Interviewer: A tryptophan stands out at the site on this GFA family protein from Minwuia, in a strand near several cysteines. We start from a nanobody, numbered sequentially rather than by an antibody scheme.

The target is: MKVLEGGCLCGAVRYRLFAAPSAVFYCHCRMCQKHAGGPFLAFLTLAADAVQWAGEPAVWRSSDIAVRAHCGACGTPLYWQGDDLKDEFDIALATLDEPDAFPPREHLWTESARAWPVIEDGLPRHARERDGSG

The starting nanobody is: EVQLVESGGGLVQAGGSLRLSCAASGRLSSRYVMGWFRQAPGKERTFVARISWSGGSTYYADSVKGRFTISRDNAKNTVYLQMNSLKPEDTAIYYCAAGVVSHDDSYTYYWGQGTQVTVSS

Backbone model:
Amino acid sequence: MKVLEGGCLCGAVRYRLFAAPSAVFYCHCRMCQKHAGGPFLAFLTLAADAVQWAGEPAVWRSSDIAVRAHCGACGTPLYWQGDDLKDEFDIALATLDEPDAFPPREHLWTESARAWPVIEDGLPRHARERDGSG
Amino acid sequence: EVQLVESGGGLVQAGGSLRLSCAASGRLSSRYVMGWFRQAPGKERTFVARISWSGGSTYYADSVKGRFTISRDNAKNTVYLQMNSLKPEDTAIYYCAAGVVSHDDSYTYYWGQGTQVTVSS
Repeated sequence: MKVLEGGCLCGAVRYRLFAAPSAVFYCHCRMCQKHAGGPFLAFLTLAADAVQWAGEPAVWRSSDIAVRAHCGACGTPLYWQGDDLKDEFDIALATLDEPDAFPPREHLWTESARAWPVIEDGLPRHARERDGSG
Repeated sequence: EVQLVESGGGLVQAGGSLRLSCAASGRLSSRYVMGWFRQAPGKERTFVARISWSGGSTYYADSVKGRFTISRDNAKNTVYLQMNSLKPEDTAIYYCAAGVVSHDDSYTYYWGQGTQVTVSS
């Protein structure tokens, strides 16, 4: 498997990935919209032990149950992590050096999707979280 | 879809023990945490315990810490709640729940039909 790399806009925080993602998806929820400043945020899910960080992401506790991380220097969103899912990172897909390596396979939280981006990709759509199948 | 079936409820004397089981059918992923909630008569449904997919993280309501233990057997797709030192205040319908934490920092829950636990004094 090719080792993939990525990082924030300014280069202060970098990562290397040593496994294929277990999921790749768009999230249309309001928190992801606000964190990214855009109509959605796309993610890839990696086992935490398959991600090697260089530089230290700034971590913000977004709620009692999860954190969101960004570059402390440039603000680039980097990942989301649930407290009950500490063995994984949901890494911002567009921070890969090769962002097309893993195109999204589904949409989550479409009940909160903005009307102005038009996406007609035929992918599975979930009003909220997926039903437990991958 | 995920379907949850509880068993093991019943009548027990105060100080006694019960073990609840929750068999999950359907396809679960590592994103699901399994748990138990309970609803006493005339009250809101409240959290009891939850366990991560790997079994490495458990959480308990303060009212049951030290008395209840949640565990899981992934080969059987089953979650257990061992309830010791039962009190009349533990009387409730106990619901198994499959929850996924999502990017809006919430849980989406799928529920079983519940099993009655009655603790007599």

How do they meet?

Designer: Every structure and outcome here is a computed prediction, with no laboratory measurement behind it. The nanobody's CDR3 lies against that tryptophan, target Trp80, while CDR1 and CDR2 face nearby acidic residues. We compare each step with the reference, the best design so far.

Interviewer: What do p.Arg50Val and p.Tyr110Arg do to the nanobody?

Designer: They are predicted to impair binding. Arg50 in CDR2 forms a salt bridge with target Asp84, and Tyr110 in CDR3 rests on target Asp131. Valine cannot supply that charge, but the variant has no reliable placement, so the cause is uncertain.

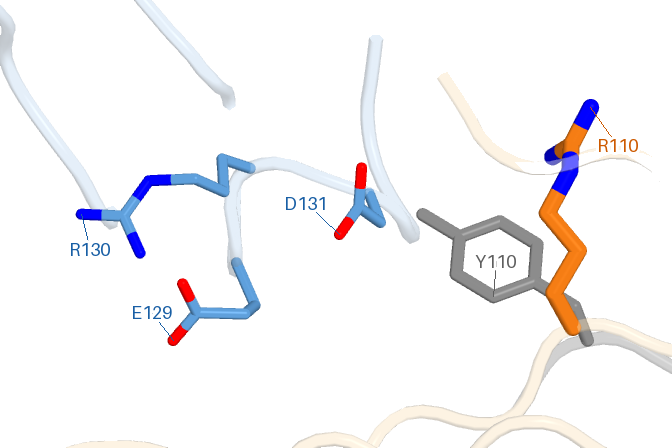
The p.Tyr110Arg site with target Glu129, Arg130 and Asp131, showing the old side chain in gray, the new in orange and target residues in blue. Throughout, dashed lines are the polar contacts of just the one model drawn; the discussion ignores those that don't recur across predictions.

Interviewer: And p.His103Tyr with p.Asp104Trp, in CDR3?

Designer: This is a poorer predicted binder. His103 nestles among target Phe25, Cys27, Cys32, Phe43 and Trp80 and hydrogen-bonds to target Asp90, while Asp104 touches target Cys29 and Trp109. Two larger rings may crowd this pocket, though their arrangement is unresolved.

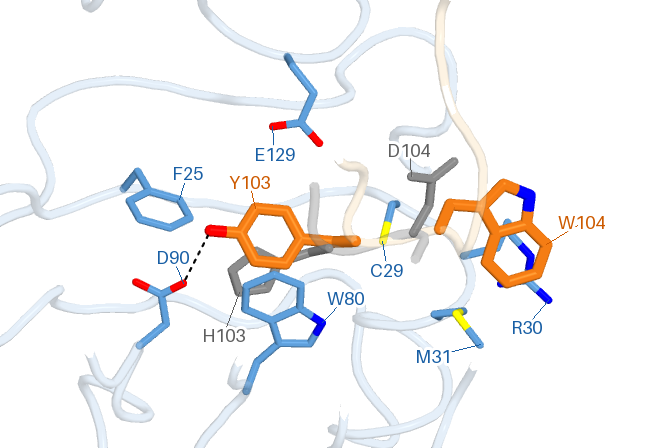
Substitutions p.His103Tyr and p.Asp104Trp with target Phe25, Cys29, Trp80 and Asp90.

Interviewer: What about p.Tyr32Gly, p.Ser52Thr and p.Thr108Val?

Designer: Predicted binding is essentially unchanged. In CDR1, glycine gives up Tyr32's hydrogen bonds to the target backbone at Asp131 and Gly132, and in CDR3, Val108 loses threonine's contact with target Glu129. In CDR2, Thr52 and Tyr59 engage target Asp84, perhaps compensating. The starting design remains the reference.

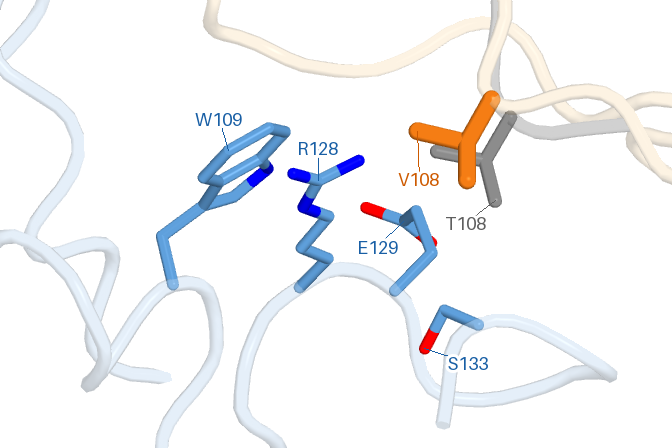
Position 108, p.Thr108Val, with target Trp109, Arg128 and Glu129.

Interviewer: Suppose p.Ser52Thr comes with p.Tyr32Lys.

Designer: That variant is predicted to bind more tightly and becomes the reference. Lys32 also abandons tyrosine's backbone bonds, only grazing target Leu85. But where Ser52 brushed target Asp84, Thr52 hydrogen-bonds to target Asp87, and nanobody Ser54 and Gly55 gain bonds to target Glu88 and Asp87. A better seated CDR2 may explain it, although Thr52 brought no net gain in the previous combination.

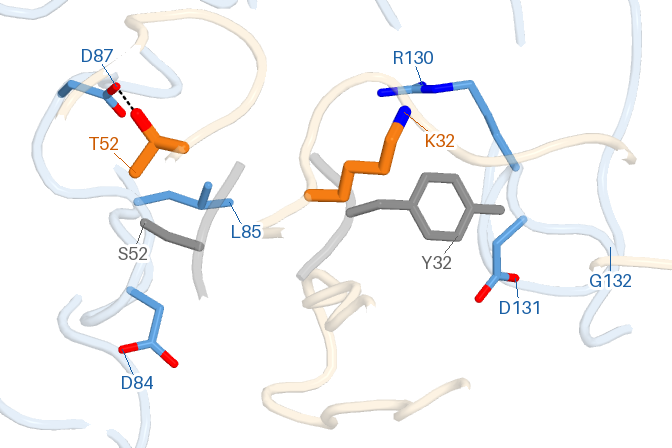
Substitutions p.Tyr32Lys and p.Ser52Thr with target Leu85, Asp87, Asp131 and Gly132.

Interviewer: Next are p.Ser29Tyr in CDR1 and p.Val100Leu in CDR3.

Designer: Predicted binding is sharply reduced. Both original residues just skim target Glu129, with Ser29 also near target Arg130. There may be little room for larger groups, but such faint contacts don't explain the drop, and no dependable complex emerges.

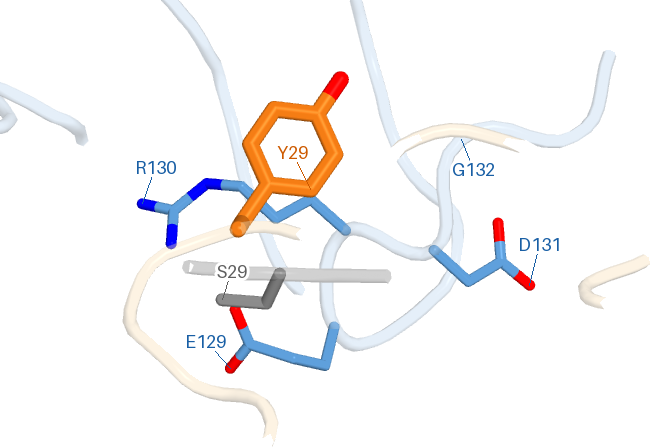
Position 29, p.Ser29Tyr, beside the target stretch from Glu129 to Gly132.

Interviewer: What if p.Ser29Tyr and p.Val100Leu are joined by p.Thr52Ser?

Designer: Again it is a much poorer predicted binder, with no settled orientation. Serine keeps a hydroxyl but lacks the methyl that may help Thr52 lean on target Asp87. The other two substitutions already do badly without it, so its own effect is hidden.

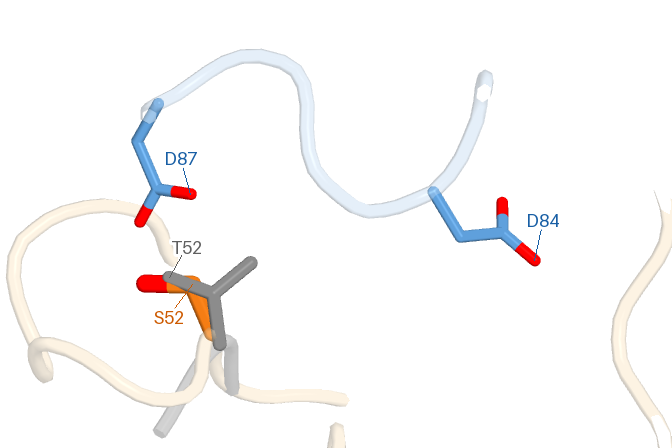
Substitution p.Thr52Ser, overlaid on the reference pose, with target Asp84 and Asp87.

Interviewer: How about p.Val100Asn and p.His103Met?

Designer: The pair is predicted to impair binding severely. Val100 contributes little contact, so I suspect the histidine: methionine is greasy enough for the pocket but cannot reproduce the ring or its hydrogen bond to target Asp90. That is inference, as the variant cannot be placed with confidence.

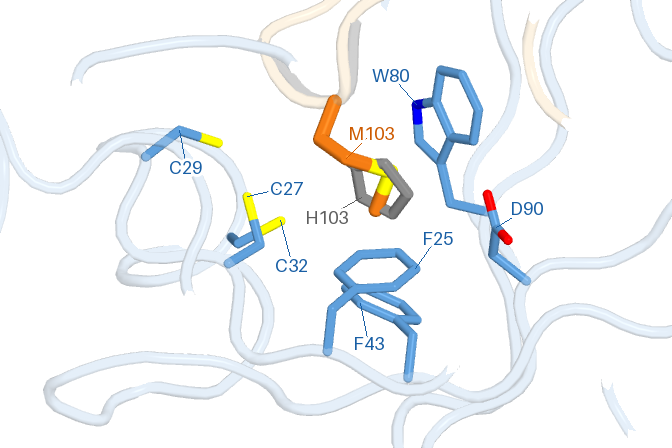
Substitution p.His103Met with target Phe25, Cys27, Phe43, Trp80 and Asp90.

Interviewer: Then p.Leu28Ile, p.Ser54Phe and p.Asp105Ser?

Designer: This variant is predicted to bind more weakly. Leu28 in CDR1 has no lasting contact, and Ser54 bonds to target Glu88, which phenylalanine's ring cannot do. Asp105 in CDR3 hydrogen-bonds to target Ser62, Ser63 and Trp80 and pairs with target Arg68. Short, neutral serine probably cannot maintain that network, though the new contacts are uncertain.

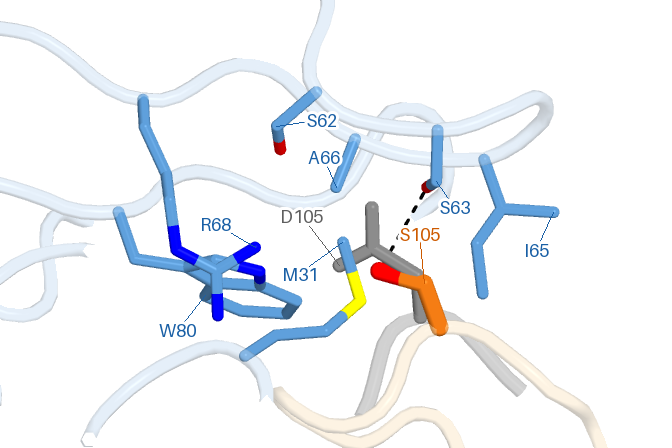
Substitution p.Asp105Ser with target Ser62, Ser63, Arg68 and Trp80.

Interviewer: And p.Val101Leu with p.Asp105Ile?

Designer: Predicted binding is greatly reduced, leaving no trustworthy pose. Val101 in CDR3 fits against target Trp80 and Leu85, where leucine might be too long. Isoleucine at 105 offers neither charge nor side-chain hydrogen bonds to a polar patch.

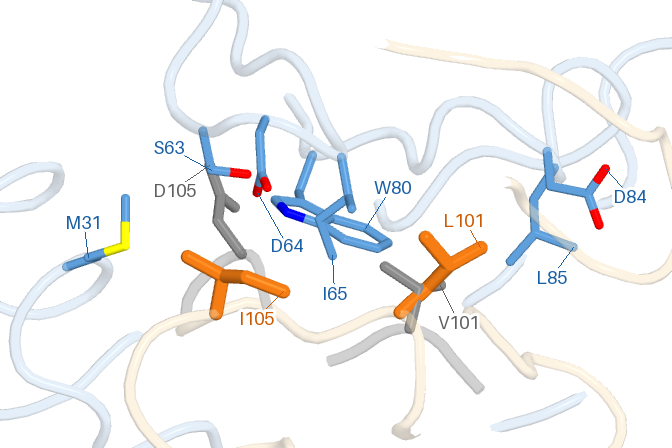
Substitutions p.Asp105Ile and p.Val101Leu with target Ser63, Ile65, Trp80 and Leu85.

Interviewer: What happens with p.Asp104Leu, p.Tyr107Ser and p.Tyr110Phe?

Designer: They make a far poorer predicted binder, whose position is unclear. Tyr110 has no consistent contact in this reference, but Tyr107 in CDR3 covers target Ile65 and bonds to target Asp84, a span serine probably cannot reach. Leucine's effect beside target Cys29 and Trp109 cannot be separated out.

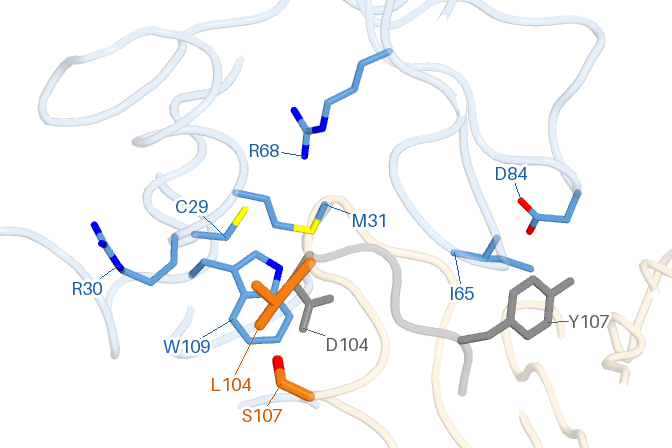
Substitutions p.Asp104Leu and p.Tyr107Ser with target Cys29, Ile65, Asp84 and Trp109.

Interviewer: Take p.Ser30Asn and p.Gly55Tyr.

Designer: Predicted binding is greatly improved, and both enter the reference. Gly55 offered only a backbone bond to target Asp87. Tyr55 lies across target Leu46, Ala47, Asp87 and Glu88 and hydrogen-bonds to target Ser22 and the Ala47 backbone. Nanobody Ser57 gains a bond to target Asp87, while Ser54 loses its own. Position 30 has no stable contact before or after, so the tyrosine, covering new surface, is the likelier cause.

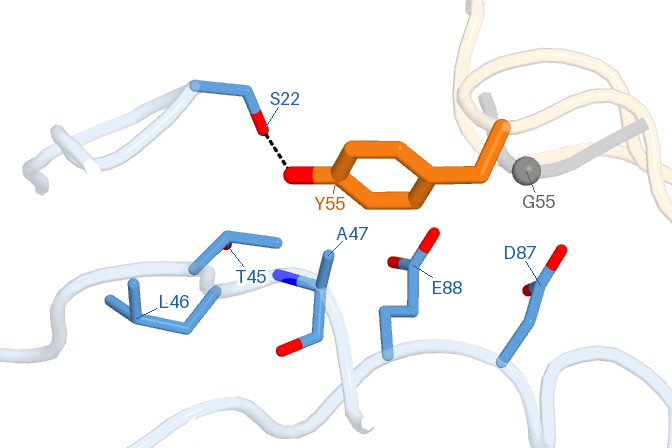
Substitution p.Gly55Tyr with target Ser22, Leu46, Ala47, Asp87 and Glu88.

Interviewer: What of p.Ser29Thr and p.Tyr55Asp?

Designer: The nanobody is predicted to bind much more weakly. Ser29 now bonds to the backbone of target Arg130, which threonine could in principle also do. Aspartate removes the ring and would bring negative charge toward target Asp87 and Glu88. Repulsion is plausible, though no reliable structure shows it.

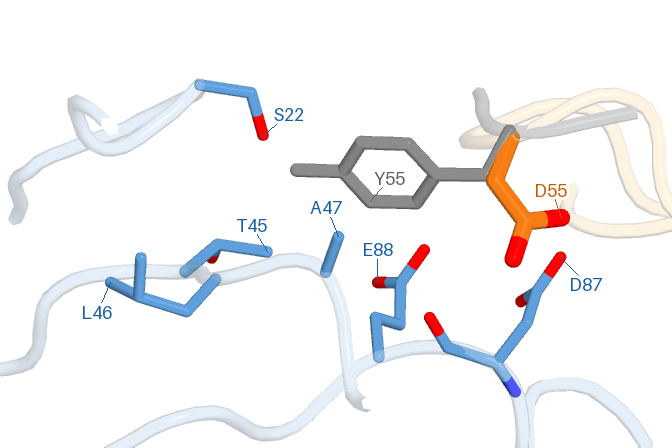
Substitution p.Tyr55Asp, overlaid on the reference pose, with target Ser22, Asp87 and Glu88.

Interviewer: And p.Thr52Ile with p.Asp105Glu?

Designer: These are predicted to impair binding heavily, and the pose becomes uncertain. Isoleucine lacks the hydroxyl Thr52 offers target Asp87. Glutamate keeps the charge at 105, but its extra carbon may misalign the bonds to target Ser62, Ser63 and Trp80. Either could be responsible.

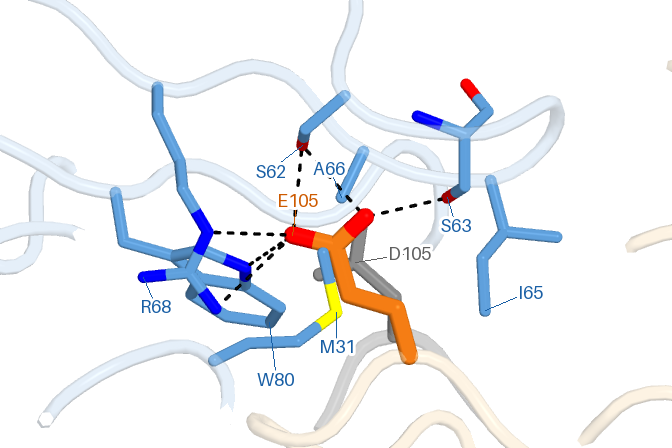
Substitution p.Asp105Glu with target Ser62, Ser63, Arg68 and Trp80.

Interviewer: Within CDR2, what about p.Arg50Gln and p.Ser54Lys?

Designer: Predicted binding falls steeply. Arg50 has no persistent contact here, and Gln50 only grazes target Asp84. Where Ser54 brushed target Glu88, Lys54 bonds to target Ser22, and Tyr55 loses that partner. Nanobody Arg31 also loses a salt bridge to target Glu129. The new bond may come at the expense of better ones.

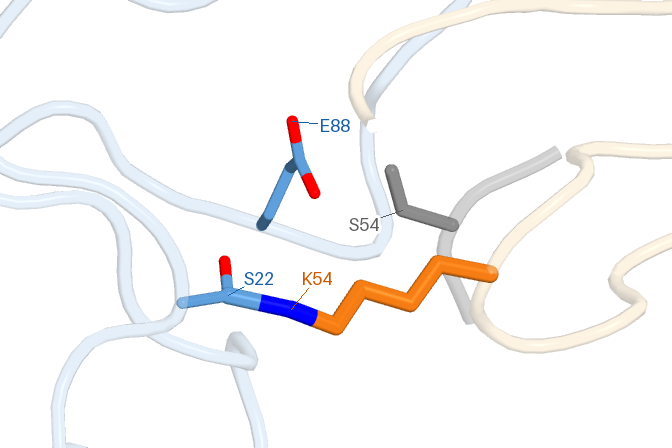
Substitution p.Ser54Lys with target Ser22 and Glu88.

Interviewer: Consider p.Lys32Tyr, p.Gly99Tyr and p.Asp104Met.

Designer: This is a better predicted binder, and all three carry forward. Lys32 hardly met the target, whereas the restored tyrosine bonds to the target backbone at Arg130 and Gly132. In CDR3, Tyr99 reaches target Asp84, where glycine made no steady contact. Met104 keeps aspartate's contacts and adds target Met31, plausibly suiting those nonpolar neighbors. Nanobody Val2, Arg27 and Asn30 gain hydrogen bonds, though Ser102 loses one. No substitution can take sole credit.

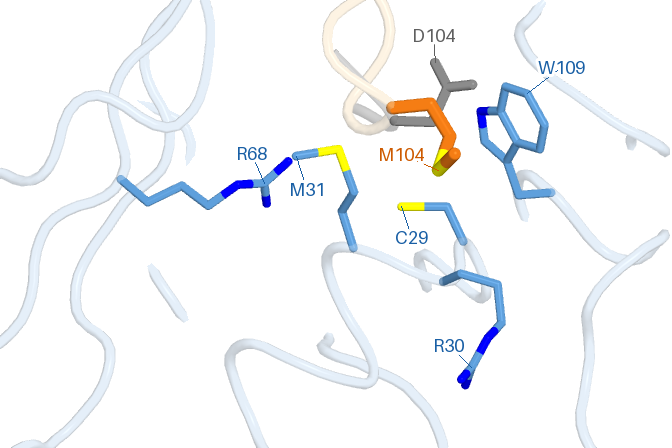
Substitution p.Asp104Met with target Cys29, Met31 and Trp109.

Interviewer: What do p.Tyr55Asn, p.Tyr99Met and p.Tyr107Leu do?

Designer: The result is predicted to bind far more weakly. Asn55 retains only a glancing touch on target Asp87. Met99 and Leu107 lose the tyrosines' bonds to target Asp84 and hold no steady contact. These positions seem to use both ring and hydroxyl, and new contacts elsewhere apparently cannot compensate.

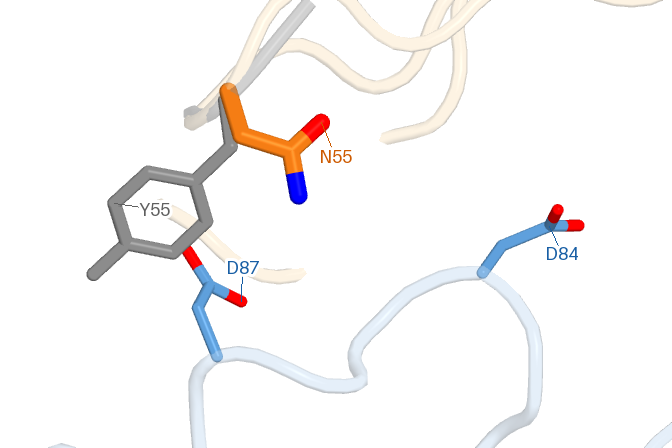
Substitution p.Tyr55Asn with target Asp84 and Asp87, the reference overlaid on the variant's pose.

Interviewer: How about p.Arg31Leu and p.His103Gln?

Designer: Predicted binding is drastically reduced, with no convincing pose. Arg31 in CDR1 lies against target Trp80 and Leu85 and forms salt bridges with target Asp90 and Glu129. Leucine would remove those bridges, along with possible repulsion from target Arg130. Glutamine can hydrogen-bond but lacks histidine's ring for the pocket.

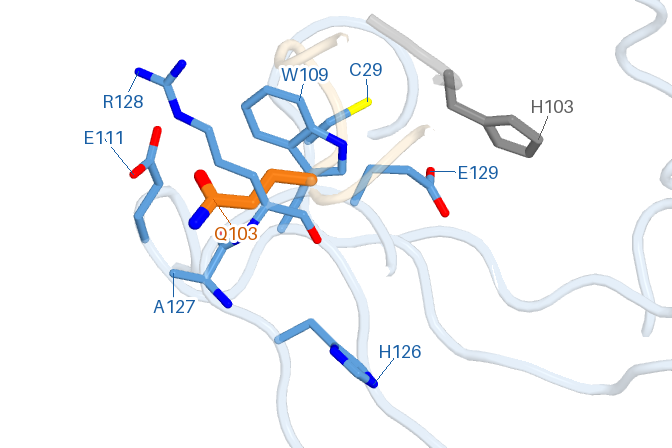
Substitution p.His103Gln, overlaid on the reference pose, with target Cys29, Trp109 and Glu129.

Interviewer: And p.Gly26Arg, p.Ser102Phe and p.Asp105Leu?

Designer: Together they are predicted to impair binding. In CDR1, Arg26 gains a salt bridge to target Asp131, where glycine only skimmed target Gly132. In CDR3, Phe102 extends serine's contacts to target Phe25, Cys27 and Leu108. But Leu105 keeps only target Met31, losing the polar network, and the bonds from nanobody Val2, Arg27 and Asn30 disappear. Those losses seem to outweigh the gains.

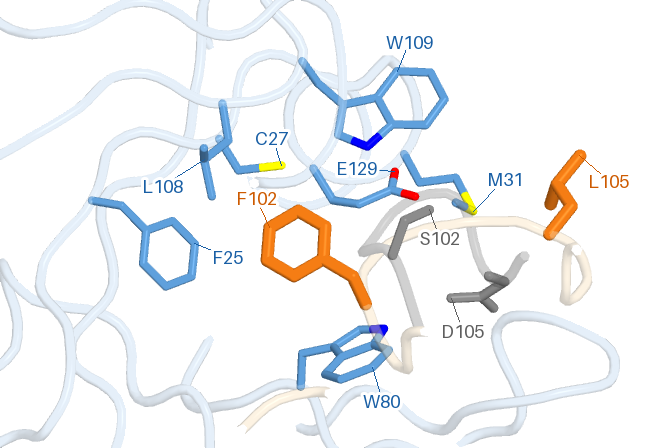
Substitutions p.Asp105Leu and p.Ser102Phe with target Phe25, Met31, Trp80 and Trp109.

Interviewer: Which design is best overall?

Designer: The one carrying p.Ser30Asn, p.Ser52Thr, p.Gly55Tyr, p.Gly99Tyr and p.Asp104Met, with Tyr32 restored. It is a far better predicted binder than the start, with a confidently modelled interface.

Its sequence is: EVQLVESGGGLVQAGGSLRLSCAASGRLSNRYVMGWFRQAPGKERTFVARITWSYGSTYYADSVKGRFTISRDNAKNTVYLQMNSLKPEDTAIYYCAAYVVSHMDSYTYYWGQGTQVTVSS

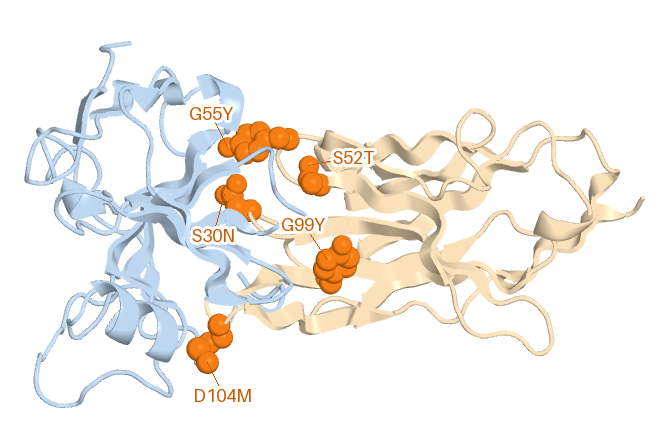
The final complex, with the target pale blue, the nanobody pale orange and side chains that differ from the start as orange spheres.

Interviewer: So what does this target want?

Designer: The predictions favor a CDR3 with His103 in the aromatic, cysteine-lined pocket, Asp105 facing target Arg68 and its neighboring serines, compact Val101 on target Trp80, and flexible, nonpolar Met104 beside target Met31. Around that core, they favor positive Arg31 and Arg50 against the target's acids, Thr52's hydroxyl at target Asp87, and tyrosines at 32, 55, 99 and 107 for hydrogen bonding and surface coverage.

They disfavor replacing His103 or Asp105, stripping the rings from 55, 99 and 107, putting an acid at 55, and enlarging 29 and 100 together. Since substitutions always come in groups, these preferences are inferences, firmest where several different replacements agree.